# Designing a minibinder against an SMI1/KNR4 family protein

The target is an SMI1/KNR4 family protein from Streptomycetaceae.

Target sequence: MGTALPADYRDLVEAFGAGLFDGHVWLLEPGCPDASHDLVADNEGRMEDFEDFWEMGEDKPEQLEEEGSRLVAWGSTYSGEVLYWLVRPGVAPDAWTVMVNESRGPRWEHHDLTCTAFLAGVLTGRVRSEILASRLPAPGHSFRPVGARA

Starting binder: QDDDDDKVDALIELMEIYLKAVIEKLKKGGDEEDDEDVKIFLKRFQRQLKALMKRHGVSKKQKKKVKKLFKKVRKLF

All structures and binding outcomes here are computed predictions, and none has been measured.

## Step 1

Q: The binder's Tyr18, in helix 1, contacts target Phe16, Phe21, Asp22, Leu123 and His141 through Phe143, with hydrogen bonds to Asp22 and His141. What does the mutation Tyr18Leu do?

A: The variant is far inferior by the score, and its placement becomes uncertain. Leucine lacks the ring and hydroxyl that probably anchor the helix here.

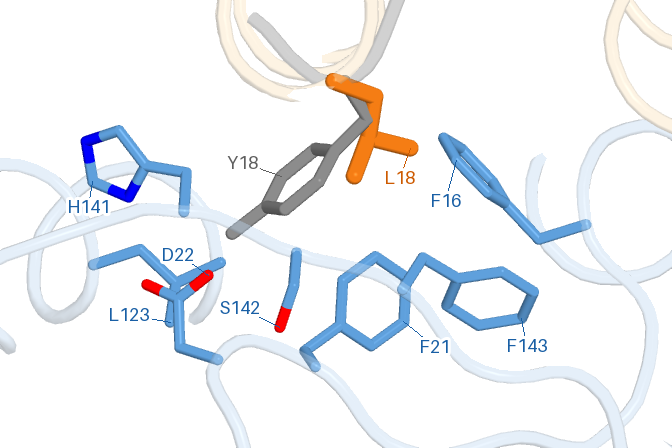
Tyr18Leu near target Phe16, Phe21, Asp22 and His141, with the old side chain gray, the new one orange and target residues blue. Dashes in these pictures mark polar contacts in a single prediction; the text follows the consensus of the predictions, so the two can differ.

## Step 2

Q: In helix 1, binder Leu11 rests on target Asp11 and Leu12, and binder Met15 on target Ala15 and Phe16. How does Leu11Ala with Met15Tyr fare?

A: By the score it is far inferior, with no reliable binding position. Alanine may leave a gap or tyrosine may crowd the surface; the pair cannot distinguish these.

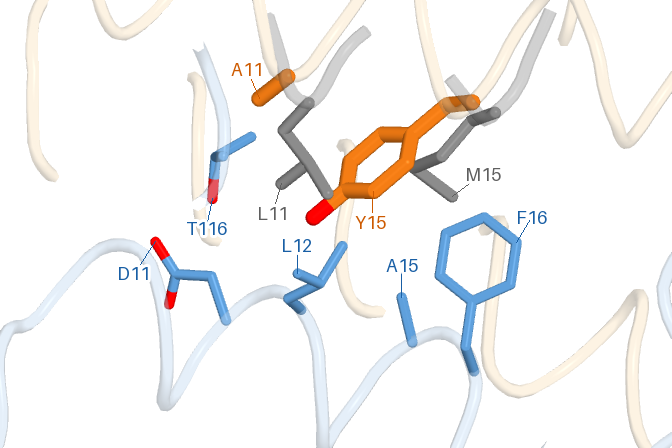
Leu11Ala and Met15Tyr beside target Asp11, Leu12, Ala15 and Phe16.

## Step 3

Q: Binder Glu33, in helix 2, has no lasting target contact. What follows from Glu33Gln?

A: The score is about level, so the parent sequence (the best design so far) stays. Gln33 reaches target Arg149, apparently to little benefit.

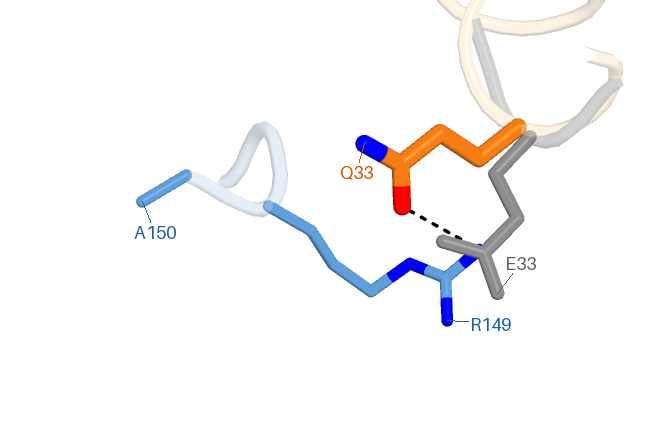
Glu33Gln near target Arg149 and Ala150.

## Step 4

Q: Binder Phe45, in helix 2, lies against target Ala15 and Phe16. What about Phe45Leu?

A: The two designs are comparable by the score, and the parent sequence remains. Leucine keeps both contacts, suggesting that a nonaromatic hydrophobic side chain can serve here.

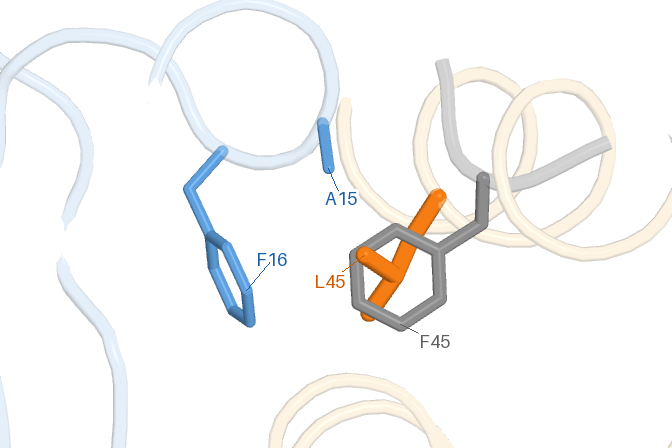
Phe45Leu beside target Ala15 and Phe16.

## Step 5

Q: Glu33Asp shortens the binder's Glu33, which makes no steady contact, while keeping its charge. What happens?

A: The score hardly moves, and the mutation is not kept. Asp33 also stays clear of the target, consistent with a peripheral position.

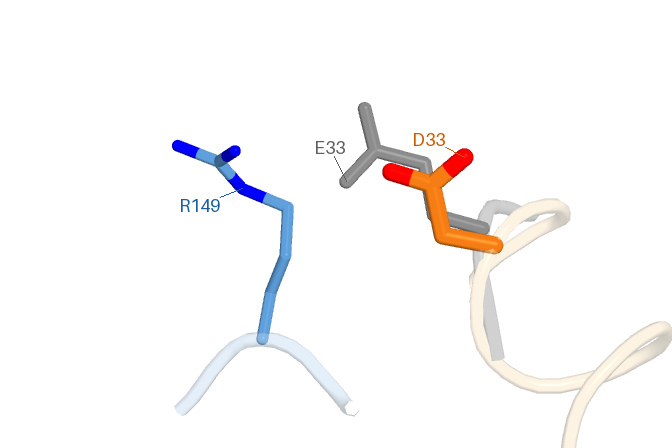
Glu33Asp near target Arg149.

## Step 6

Q: In helix 1, binder Lys7 touches target Asp8 and Thr114 and hydrogen-bonds to the Asp94 backbone, while binder Ile17 meets target His141. How do Lys7Arg and Ile17Gln perform together?

A: They are inferior by the score, and the complex cannot be modelled confidently. Polar glutamine may cover His141 less well, though neither mutation is isolated.

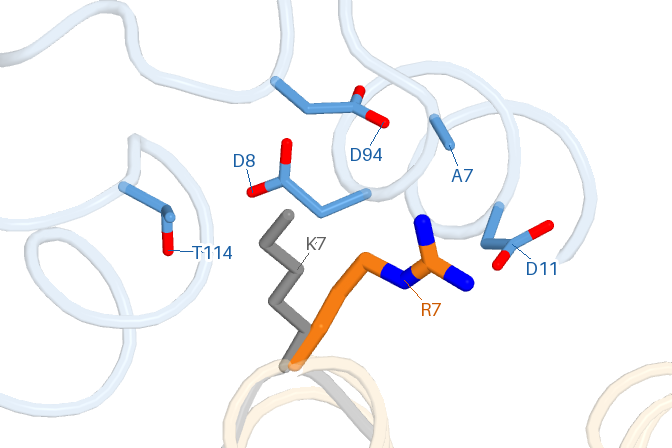
Lys7Arg near target Asp8, Asp11, Asp94 and Thr114.

## Step 7

Q: Binder Ile17 sits against target His141, which binder Ala21, one turn along, only grazes. What comes of Ile17Leu with Ala21Met?

A: The score rates this pair inferior, and no dependable placement emerges. Both new residues are hydrophobic, so shape or bulk may be the difficulty.

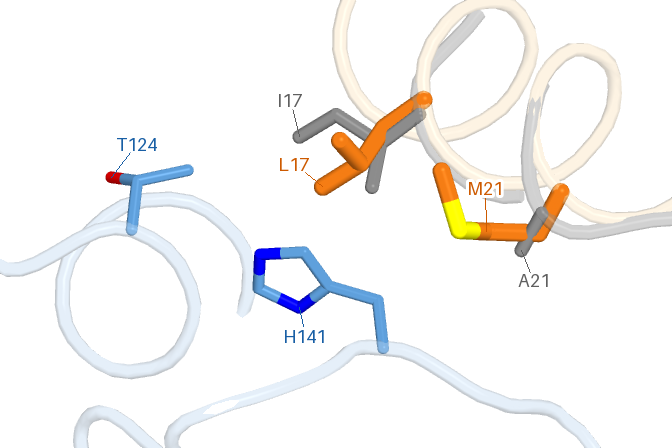
Ile17Leu and Ala21Met near target Thr124 and His141.

## Step 8

Q: Binder Glu13, in helix 1, forms a salt bridge with target Arg126, and binder Tyr18 nestles among target Phe16, Phe21 and His141. What is the effect of Glu13His plus Tyr18Ile?

A: The result is inferior by the score, with an uncertain binding position. Step 1 suggests that losing tyrosine could suffice, although removing the salt bridge may contribute.

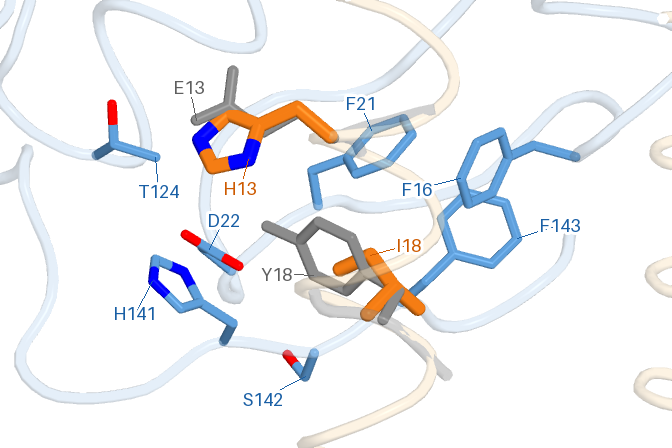
Glu13His and Tyr18Ile, with target Phe16, Phe21, Asp22 and His141.

## Step 9

Q: Binder Ala10, in helix 1, touches target Thr116 and Ala117. How does Ala10Leu compare?

A: It is superior by the score and becomes the parent sequence. Leu10 contacts only Ala117. Elsewhere, binder Phe41 gains target Pro145, while binder Arg55 loses its salt bridge to target Asp11. Leucine may cover the surface more fully, but the contacts offer no clear explanation.

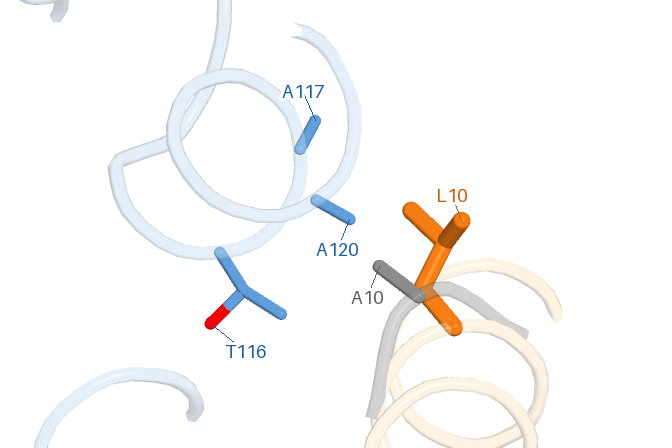
Ala10Leu beside target Thr116, Ala117 and Ala120.

## Step 10

Q: Binder Lys7 contacts target Asp8, Asp94 and Thr114, and binder Asp37, in helix 2, brushes target Gly147 and Ala148. What do Lys7Arg and Asp37Ile produce?

A: This pair proves superior by the score, and both mutations are carried forward. Arg7 touches target Ala7 and Asp8 and forms a salt bridge with Asp11. Ile37 settles onto Gly147 and Ala148, small uncharged residues that plausibly suit a hydrophobic partner. Binder Lys25 and Asp34 also gain hydrogen bonds to the target's Ala150 backbone. Neither mutation can be credited alone.

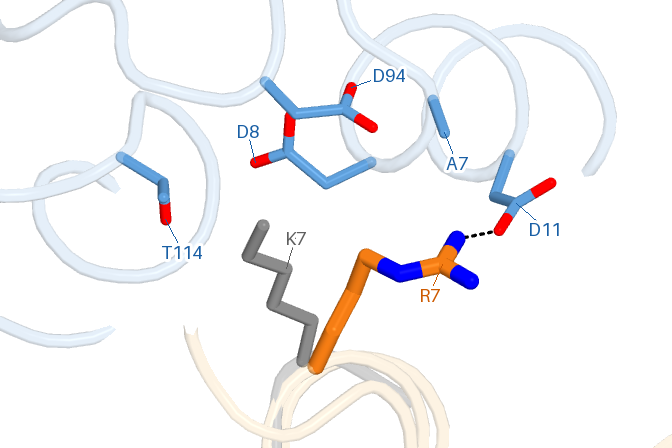
Lys7Arg with target Ala7, Asp8, Asp11 and Thr114.

## Step 11

Q: In helix 2, binder Phe41 covers target Phe16, Phe143 and Pro145, and binder Phe45 meets target Ala15 and Phe16. How does Phe41Ile with Phe45Leu turn out?

A: Against the parent sequence, it is far inferior by the score. Ile41 no longer reaches Phe16, and Leu45 loses Ala15. Since Phe45Leu was tolerated in step 4, the likelier cause is losing the ring at 41, or both rings together.

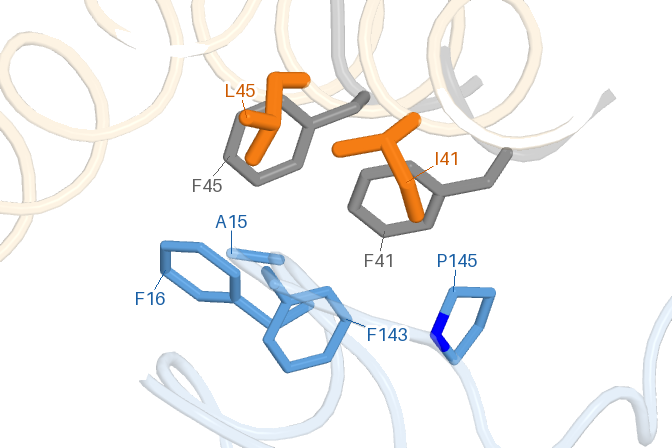
Phe41Ile and Phe45Leu near target Ala15, Phe16, Phe143 and Pro145.

## Step 12

Q: Binder Arg7 touches target Ala7 and Asp8 and pairs with the charge of Asp11. What does Arg7Val do?

A: The score marks it superior, making it the new parent sequence. Val7 gives up the salt bridge and rests against target Asp8 and Thr116. A compact hydrophobic fit may be worth more here than an exposed charge pair, which competes with water.

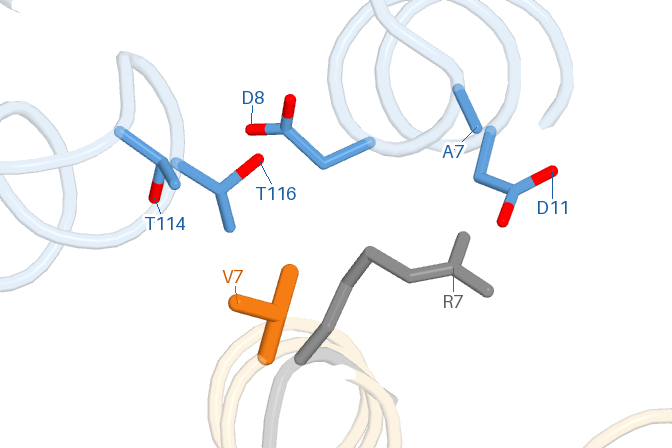
Arg7Val beside target Asp8, Asp11 and Thr116.

## Step 13

Q: Binder Val7 contacts target Asp8 and Thr116, and binder Ala21 now meets target His141. What follows from Val7Gln with Ala21Tyr?

A: The combination is inferior by the score. Gln7 trades Thr116 for a hydrogen bond to target Thr114, and Tyr21 spreads across target His141, Ser142 and Phe143. Binder Asp34 loses target Ala148 and Arg149, a loss that may outweigh the additions.

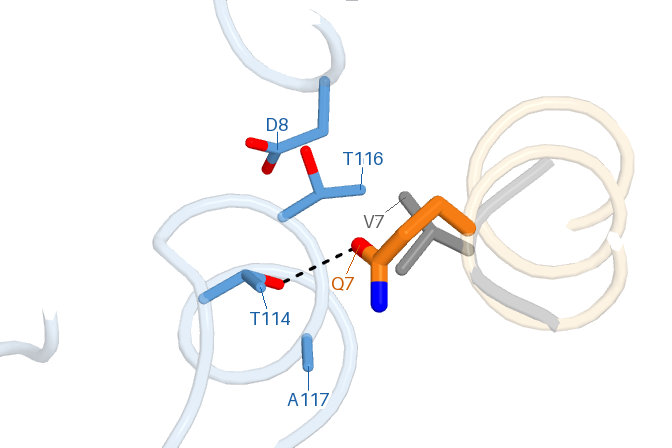
Val7Gln near target Asp8, Thr114 and Thr116.

## Step 14

Q: Binder Ala21 lies against target His141. What happens with Ala21Pro alone?

A: By the score, the variant is inferior. Pro21 scarcely reaches His141, and binder Met15 loses target Ala15 and Phe16. Proline cannot donate a backbone hydrogen bond, so it probably distorts helix 1.

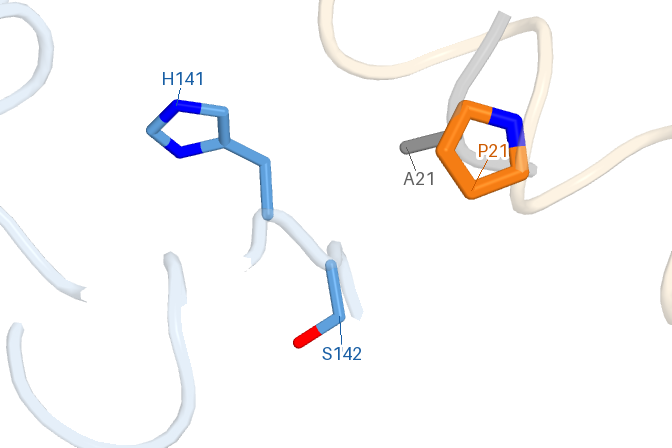
Ala21Pro beside target His141 and Ser142.

## Step 15

Q: Binder Val7 rests on target Asp8 and Thr116, and binder Ile37 on target Gly147 and Ala148. How do Val7His and Ile37Tyr fare?

A: Together they come out inferior by the score. His7 hydrogen-bonds to target Asp11 but leaves Thr116. Tyr37 adds contact with target Pro145 and a hydrogen bond to Arg144, while binder Asp34 again loses target Ala148 and Arg149. Either larger side chain might disturb the fit.

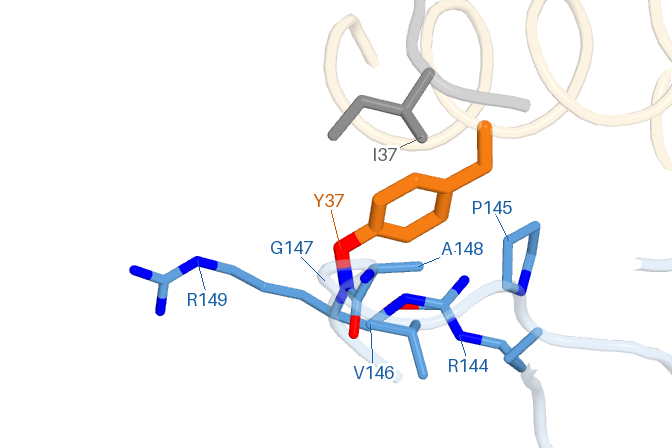
Ile37Tyr near target Arg144, Pro145, Gly147 and Ala148.

## Step 16

Q: Binder Val7 touches target Asp8 and Thr116, whereas binder Ile23, in helix 1, has no steady target contact. What is the result of Val7Arg with Ile23Val?

A: The score places it far inferior to the parent sequence. Arg7 regains its salt bridge with target Asp11 but loses Thr116, undoing step 12. Val23 stays off the target and may add to the decline by loosening the binder's own packing.

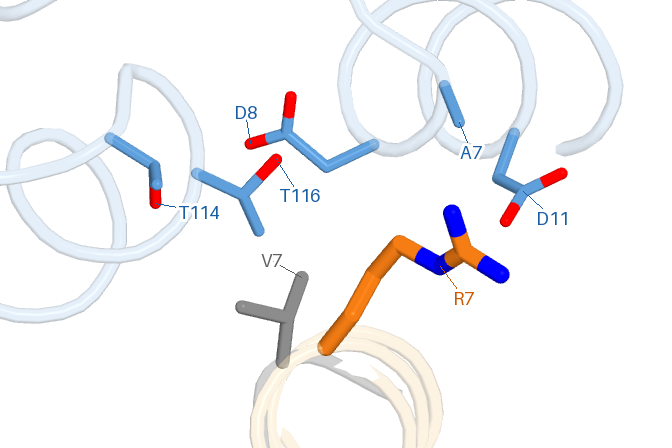
Val7Arg with target Ala7, Asp8, Asp11 and Thr116.

## The final design

The best design comes from step 12 and differs from the start by Lys7Val, Ala10Leu and Asp37Ile. It is far superior by the score, with a confidently predicted interface.

Final binder: QDDDDDVVDLLIELMEIYLKAVIEKLKKGGDEEDDEIVKIFLKRFQRQLKALMKRHGVSKKQKKKVKKLFKKVRKLF

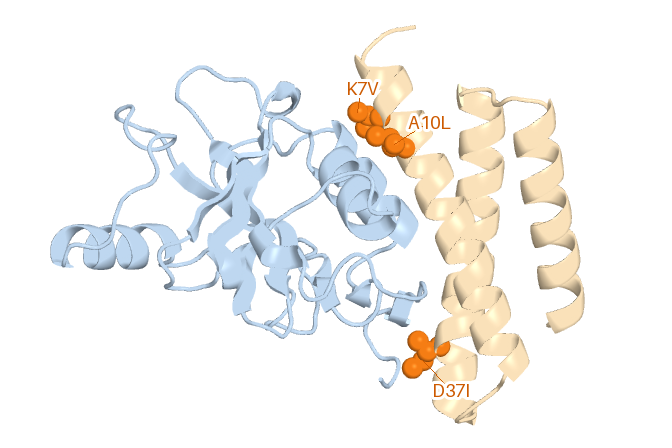
The final complex, with the target pale blue, the binder pale orange and side chains that differ from the start as orange spheres.

## What this target wants from a binder

The predictions favor a hydrophobic face around target Phe16, edged with polar contacts. Binder Tyr18 appears central, offering both an aromatic ring and hydrogen bonds to target Asp22 and His141. Binder Phe41 spans target Phe16, Phe143 and Pro145 and probably needs its ring, while position 45 accepts leucine when Phe41 is present. Binder Leu11, Leu14, Met15 and Ile17 complete this face, though none was tested alone.

Toward the edges, the predictions favor compact valine at binder position 7, leucine at 10, alanine at 21 and, less certainly, isoleucine at 37. The best model also keeps binder Glu13 paired with target Arg126, and binder Asp31 and Asp34 against target Arg149. Position 33 seems to matter little.

The predictions argue against aliphatic replacements for Tyr18, removing both helix 2 rings at 41 and 45, and proline at 21. They also caution against adding bulk simply to gain contacts, since designs with extra hydrogen bonds at 7 or 37 still fell behind.